The target is an L,D-TPase catalytic domain-containing protein from Hyphomicrobiales, possibly a single domain of it: MNLRLISAVLAACLLAAGARAGETVSYDGGEEPGTVVVDTRSRTLVLVTGPDEAIAYDVAVGRPEEQWTGVVYVGRKSEWPSWSPTAAMRRRDPKLPALVPGGPGNPLGARALYLFADGGDTSYRIHGTNAPRSIGREASSGCIRMRNADVEELYGRVGRGTLVVVR

The starting design is an 84-residue minibinder: MMSSRELLRELLRQHKRYGSPKVQAQLDALTPEEIEEIVRRLSRETLARWMREKRRALKRFPDQPQIVRIYADAIAFRILNALQ

Computed backbone of the complex, before any changes:
């Protein structure tokens, strides 16, 4: 086996196995740089970086009956957030714990961006996931899910006051 | 052309009219020293961009004060975030 072929395969495998960064794409939506735009039909989130440019990520969005649209903003951020099931979830599955600490088993995953409107928490989040196979699907109760590597990248690029347009 | 200080002053003044009371309370708690630090940390270009964003929102949503409030509160959080 050729040593150059082994090295090229290993390098390609390492690059392919690395954290998936968002893809830079052409974007002509007119939002100001620093704005996050979620397209629920394409299940794509973009961070606008310039007048014709954005970074795109695949996301999970809400099931059709639970999707929402509007303008919100990031009001709070958390690394490795803890998670508490809702009362409805606990009634459906009484074995769910009252609190799940941050970590790989947590449904919120690596990061959470908490979405606010009218000066308060909407209960919607952009967050990571412990179920990466859901990415690209209409699978949530309305929150926007991202792969953990992707939300870690987005989290580092946005702050409180970042506008989020969901359409 | 407005200076950084003038742009910040105007953004703070506009929040009184357009923003939510809860976020206004956080802006009202800023000391003169904190305001000067914000002026030092934020470029005129950044503040001008936020002013344009606010003006665009007012034009696009003239009869939707809840949407304008979202833009005002978002800008307020960016201002507060400059102190971190």
């Amino acid at each position: 086996m050729n040593l150059r072929l082994i090295s090229a395969v290993l390098a390609a495998c390492l690059l392919a196995a690395g954290a998936r960064a968002g893809e830079t794409v052409s974007y002509d939506g007119g939002e100001e740089p620093g704005t996050v735009v979620v397209d629920t039909r394409s299940r794509t989130l973009v961070l606008v970086t310039g007048p014709d440019e954005a970074i795109a990520y695949d996301v999970a969005v809400g099931r059709p009956e639970e999707q929402w649209t509007g303008v919100v903003y990031v009001g709070r951020k958390s690394e490795w957030p803890s998670w508490s099931p809702t009362a409805a979830m606990r009634r459906r599955d009484p074995k769910l714990p009252a609190l799940v600490p941050g970590g790989p088993g947590n449904p919120l995953g690596a990061r959470a961006l908490y979405l606010f409107a009218d000066g308060g928490d909407t209960s919607y989040r952009i967050h990571g996931t412990n179920a990466p196979r859901s990415i690209g699907r209409e699978a949530s109760s309305g929150c926007i899910r991202m792969r953990n590597a992707d939300v870690e990248e987005l989290y580092g690029r946005v702050g409180r006051g970042t506008l989020v347009v969901v359409r | 052309m407005m200076s950084s200080r003038e742009l910040l002053r105007e953004l703070l003044r506009q929040h009184k009219r357009y923003g939510s009371p809860k976020v206004q309370a956080q802006l009202d708690a800023l000391t003169p020293e904190e305001i000067e630090e914000i002026v030092r940390r934020l470029s005129r270009e950044t503040l001008a961009r936020w002013m344009r964003e606010k003006r665009r929102a007012l034009k696009r949503f003239p009869d939707q004060p809840q949407i304008v409030r979202i833009y005002a509160d978002a800008i307020a959080f960016r201002i507060l975030n400059a102190l971190q």

The site on the target consists of strand residues V71, V72, Y73, G161, T162 and L163, along with loop residues E32, A117, D118, G119 and R160. The binder meets it mainly with helix 5, where I70 rests on the target's V71, V72 and A117, Y71 on V71 and L163, and A74 on Y73, G161 and L163. Binder D73 and F77 both lie against target Y73, and F77 also reaches R160. Binder R69 pairs with D118, while D73 and R78 hydrogen-bond to the backbones of G119 and G161, respectively. From helix 4, E53 touches target L163 and R56 forms a salt bridge with E32.

All structures and effects described here are computational predictions, not measurements. Each round modifies the parent sequence, meaning the best design so far, and is compared with it.

## Round 1: A74L

A74L scores far below the parent sequence. The binder's alanine fits against target Y73, G161 and L163, but with leucine the binder can no longer be placed reliably. The helix probably lies so close to the target here that there is room for little more than a methyl group.

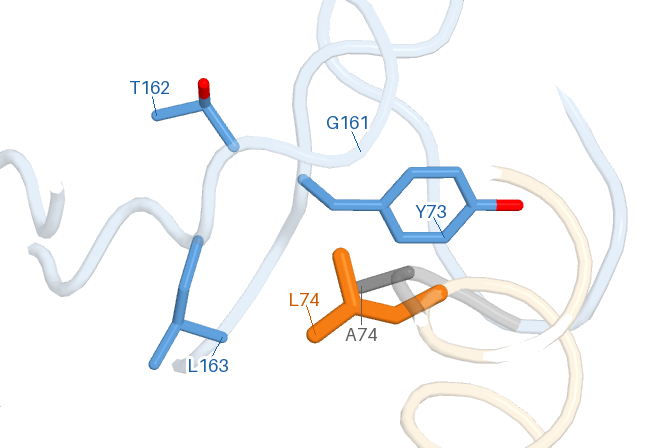
A74L near target Y73, G161, T162 and L163, with the old side chain in gray, the new one in orange and target residues in blue. These views use one predicted model apiece and draw its polar contacts as dashes; the text counts only contacts that most of the models share.

## Round 2: R78N

R78N is predicted to be strongly deleterious. The binder's arginine lies against target G161 and hydrogen-bonds to its backbone, whereas the variant has no dependable binding mode. Asparagine can also donate hydrogen bonds, but is likely too short to make this one.

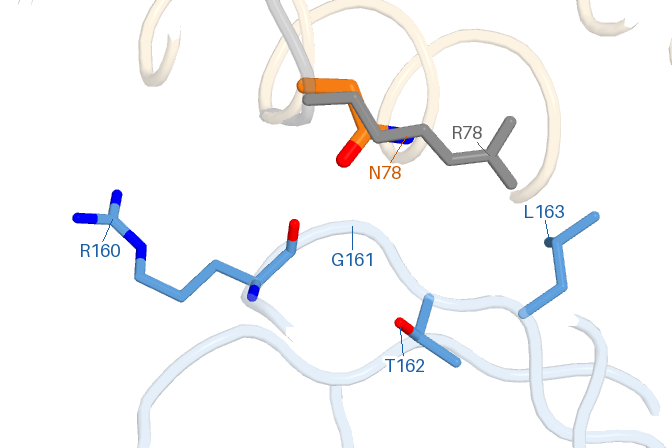
R78N with target R160, G161, T162 and L163.

## Round 3: N81K

With N81K, predicted binding is much weaker. The binder's asparagine only grazes target R160, and the lysine only grazes G159. Such faint contacts do not explain the drop, although a new positive charge near R160 could be unfavorable.

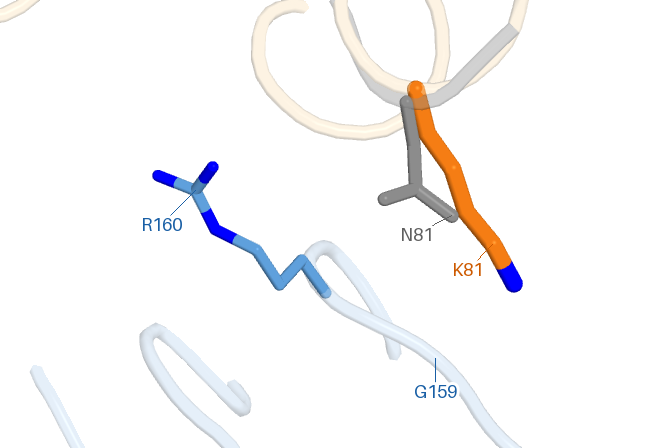
N81K beside target G159 and R160.

## Round 4: F77M

F77M scores above the parent sequence. Methionine keeps the phenylalanine's contacts with target Y73 and R160 and also reaches G161, while binder N81 gains a hydrogen bond to R160. A flexible hydrophobic chain may follow this surface better than a rigid ring does. F77M is carried forward.

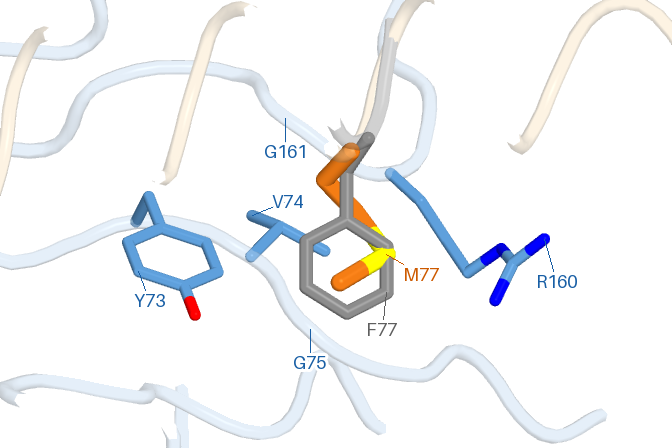
F77M among target Y73, V74, G75, R160 and G161.

## Round 5: I70Y/Y71W

The I70Y/Y71W variant is a far poorer predicted binder. In the parent sequence, I70 covers target V71, V72 and A117, and binder Y71 touches L163. With both enlarged, the model finds no convincing placement. Crowding of this hydrophobic patch is plausible, but either substitution could be responsible.

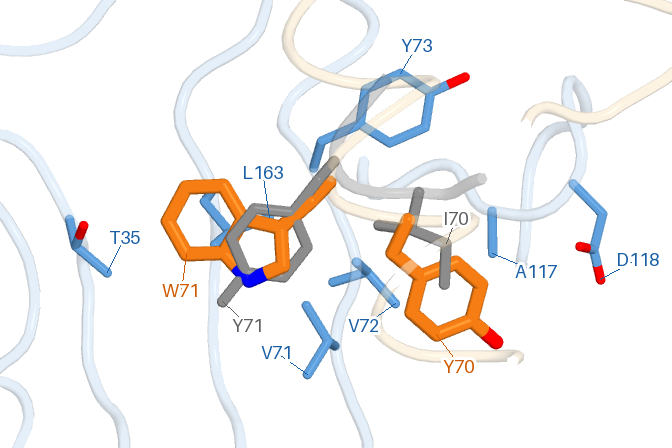
I70Y/Y71W with target V71, V72, Y73, A117, D118 and L163.

## Round 6: K22Y/D73V

K22Y/D73V falls far below the parent sequence. Binder K22, in helix 2, touches target G119, but the tyrosine finds no lasting partner. Valine still rests on target Y73, though it lacks the aspartate's capacity for side-chain hydrogen bonds. Binder R49 and R52 gain contacts with E32, and E53 with L163, without making up the loss. The contacts do not single out a cause.

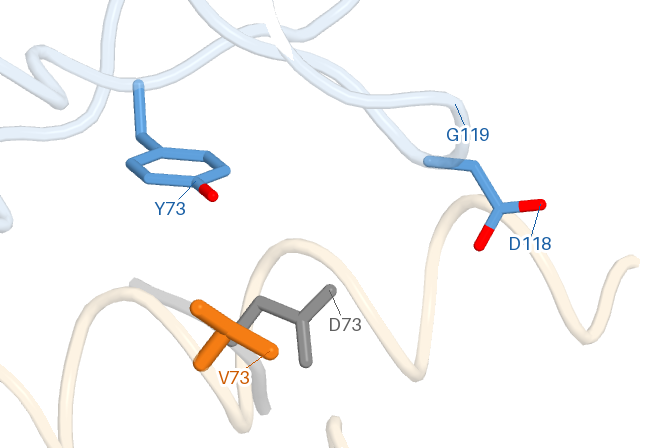
D73V beside target Y73, D118 and G119.

## Round 7: I70Y/A74Y

Predicted binding is far weaker for I70Y/A74Y. Aromatic rings replace the binder residues that cover target V71, V72 and A117 and nestle against Y73, G161 and L163, and the complex becomes uncertain. This fits the tight space inferred at position 74, although I70Y may contribute too.

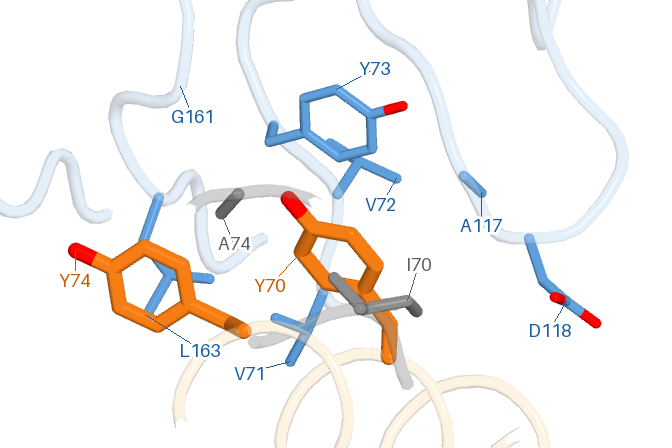
I70Y/A74Y with target V71, V72, Y73, A117, G161 and L163.

## Round 8: M77Y/Q84E

M77Y/Q84E scores below the parent sequence. Tyrosine keeps target Y73 and R160 but loses G161, resembling the original phenylalanine. At the binder's C-terminus, glutamate turns a glancing contact with R160 into a salt bridge. Binder R49, I70 and Y71 also gain contacts with target E32, Y73 and V71, respectively. The return of a ring at 77 may outweigh these additions, though the pair does not isolate it.

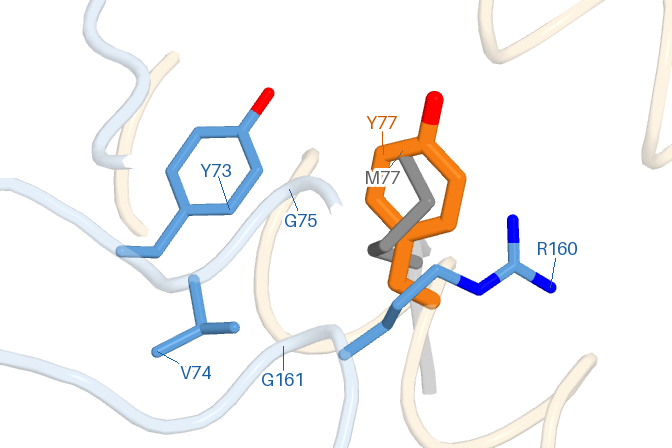
M77Y near target Y73, V74, G75, R160 and G161.

## Round 9: K22E

K22E is predicted to be neutral. The lysine's contact with target G119 gives way to a light brush of glutamate against D118 and G119, and binder Y71 picks up target V71. Tolerance of a charge reversal suggests that position 22 is peripheral. The parent sequence keeps its lysine.

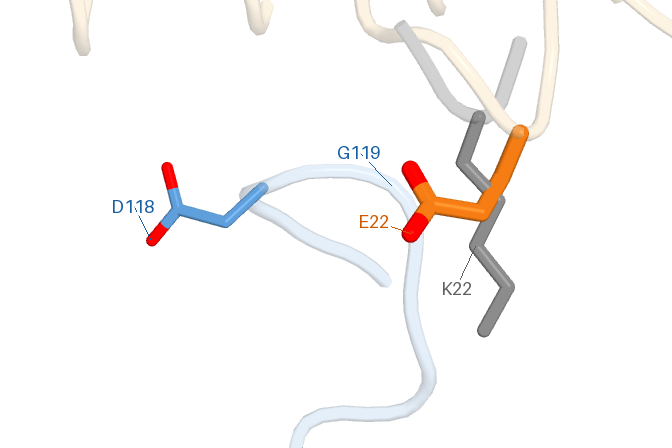
K22E next to target D118 and G119.

## Round 10: D73W

D73W makes a much poorer predicted binder. The binder's aspartate sits against target Y73, but tryptophan hardly reaches that ring. The binder shifts, and its M77 loses Y73 as well. Rather than stacking on the tyrosine, the bulky indole seems to displace the helix.

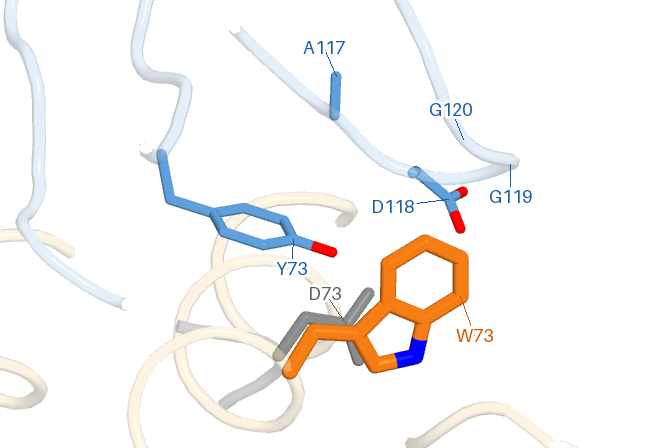
D73W with target Y73, A117, D118, G119 and G120.

## Round 11: R56T/A74V

The R56T/A74V pair is predicted to be highly deleterious. It removes the arginine that pairs with target E32 and puts a branched side chain where alanine meets Y73, G161 and L163. No reliable arrangement of the complex emerges. Even valine may be too large at 74, and it favors helices less than alanine, but the two substitutions cannot be separated here.

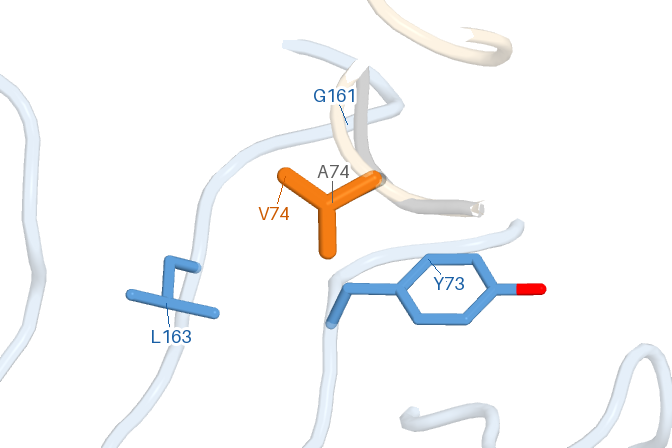
A74V against target Y73, G161 and L163.

## Round 12: K22Y/A74M

K22Y/A74M scores far below the parent sequence. Tyrosine trades the lysine's contact with target G119 for a faint one with F116. Methionine retains the alanine's partners, Y73, G161 and L163, yet binder I70 loses target V71 and V72, and N81 loses its hydrogen bond to R160. The longer side chain at 74 may prop the helix away from the surface, though K22Y could share the blame.

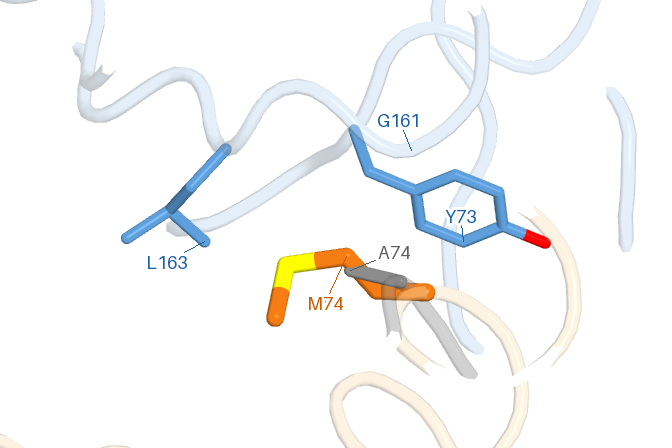
A74M against target Y73, G161 and L163.

## Round 13: R56N

R56N leaves predicted binding essentially unchanged. The binder's salt bridge to target E32 disappears, and asparagine makes only a marginal contact there. That ion pair appears dispensable, as solvent-exposed ones often are, which points toward A74V as the likelier problem in round 11. R56 stays in the parent sequence.

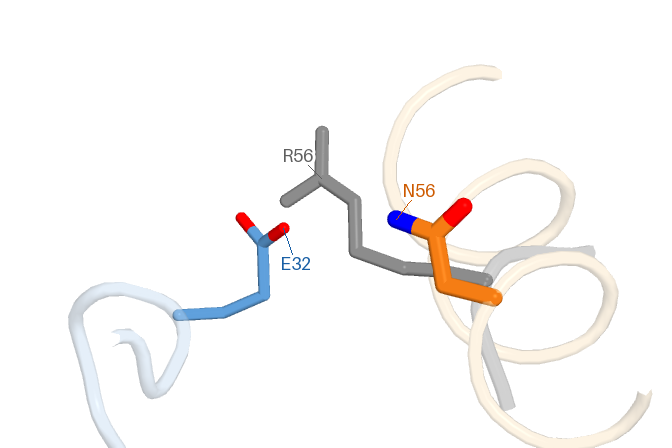
R56N beside target E32.

## Round 14: D73R/M77L

D73R/M77L is a poorer predicted binder. Arginine stays against target Y73 and adds hydrogen bonds to it and to the D118 backbone, while leucine keeps the methionine's partners, Y73, R160 and G161. Binder R49 gains target E32, and R60 pairs with E31. However, R60 also approaches the like-charged target R167, and binder N81 loses R160. Those costs may offset the new bonds, but neither substitution can be assigned the result.

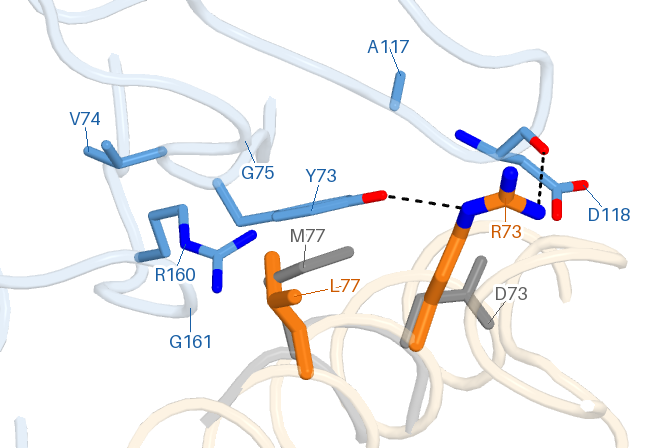
D73R/M77L with target Y73, A117, D118, R160 and G161.

## Round 15: R78Y

With R78Y, the design scores far below the parent sequence. The binder loses the arginine that grips the backbone of target G161, and its position becomes uncertain. Since both a short amide and a large ring fare badly here, the arginine's combination of reach and hydrogen-bond donors probably matters more than bulk.

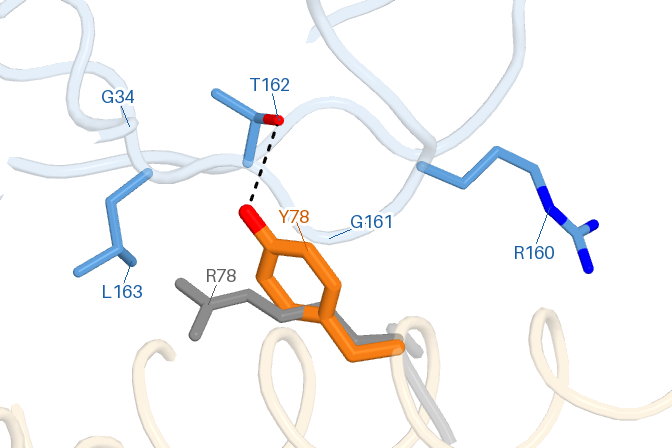
R78Y near target G34, R160, G161, T162 and L163.

## Round 16: R78F/Q84R

Predicted binding is much weaker with R78F/Q84R, and the model settles on no trustworthy complex. Phenylalanine's side chain cannot hydrogen-bond to target G161, and the new arginine replaces a glutamine that just reaches target R160. Charge repulsion is possible there, but the other results at position 78 suggest that losing R78 would be enough.

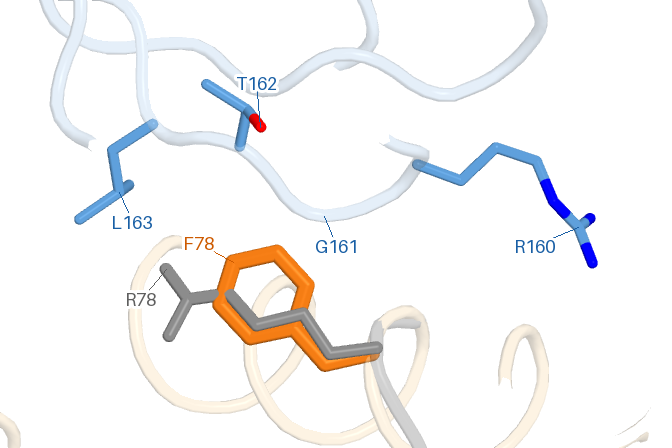
R78F, laid onto the earlier design's pose, with target R160, G161, T162 and L163.

## Round 17: E53Q/I70V

E53Q/I70V is predicted to be beneficial. In the parent sequence, binder E53 only skims target E32 and L163, whereas glutamine lies against E32 and hydrogen-bonds to it. This replaces an acid near another acid with a neutral donor. Valine keeps the isoleucine's contacts with target V71, V72 and A117 using a smaller side chain, and binder N81 loses its hydrogen bond to R160. The new bond to E32 is an appealing explanation, but either substitution may contribute. Both are carried forward.

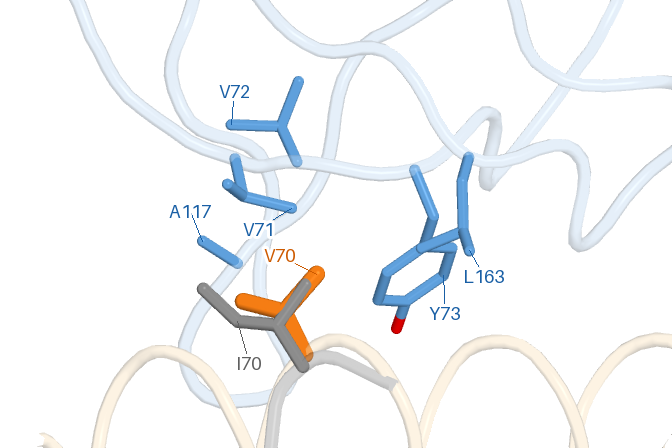
I70V with target V71, V72, Y73, A117 and L163.

## Round 18: Q53S/M77S

Q53S/M77S scores far below the parent sequence. Serine at 53 still hydrogen-bonds to target E32 but no longer lies against it. Serine at 77 retains target Y73 and loses R160. Both residues seem too short to cover the surface their predecessors did, and the share due to each is unknown.

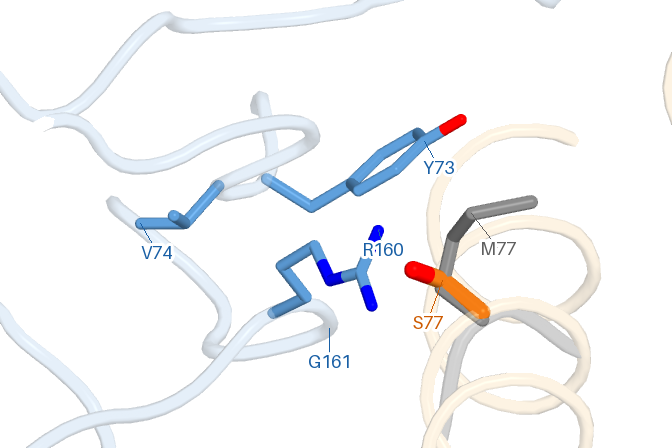
M77S near target Y73, V74, R160 and G161.

## What the target wants

The best design is the one from round 17, carrying E53Q/I70V/F77M: MMSSRELLRELLRQHKRYGSPKVQAQLDALTPEEIEEIVRRLSRETLARWMRQKRRALKRFPDQPQIVRVYADAIAMRILNALQ

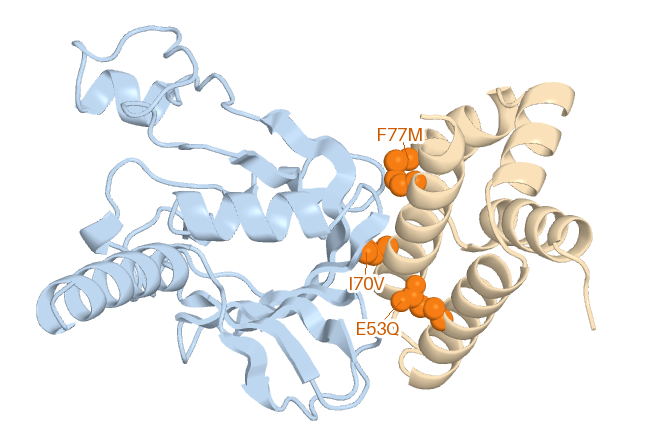
The final complex, with the target in pale blue, the binder in pale orange and side chains that differ from the start as orange spheres.

This design scores far above the starting one, and its interface is predicted with confidence. The predictions favor a helix lying close against the target's strands, with binder positions 70, 73, 74, 77 and 78 carrying the interface. They favor alanine at 74, facing target Y73, G161 and L163, and arginine at 78 to reach the G161 backbone. Every variant with a replacement at either position scores far lower.

Position 70 suits a compact aliphatic residue such as valine over target V71, V72 and A117. Position 77 does best with methionine, spanning target Y73 and R160. Aspartate remains the preferred residue at 73, beside target Y73 and the G119 backbone. Around this core, the best design keeps binder Y71 on target L163 and R69 paired with D118, and offers a neutral glutamine at 53 to E32. Binder positions 22 and 56 appear more forgiving.

The predictions argue against enlarging position 74, putting tryptophan at 73 or placing lysine at 81 near target R160. Tyrosine at 70 and serine at 53 and 77 also look unfavorable, though they appear only in paired substitutions. Extra salt bridges and hydrogen bonds do not by themselves ensure stronger predicted binding at this site, where the close fit of the central helix seems to matter most.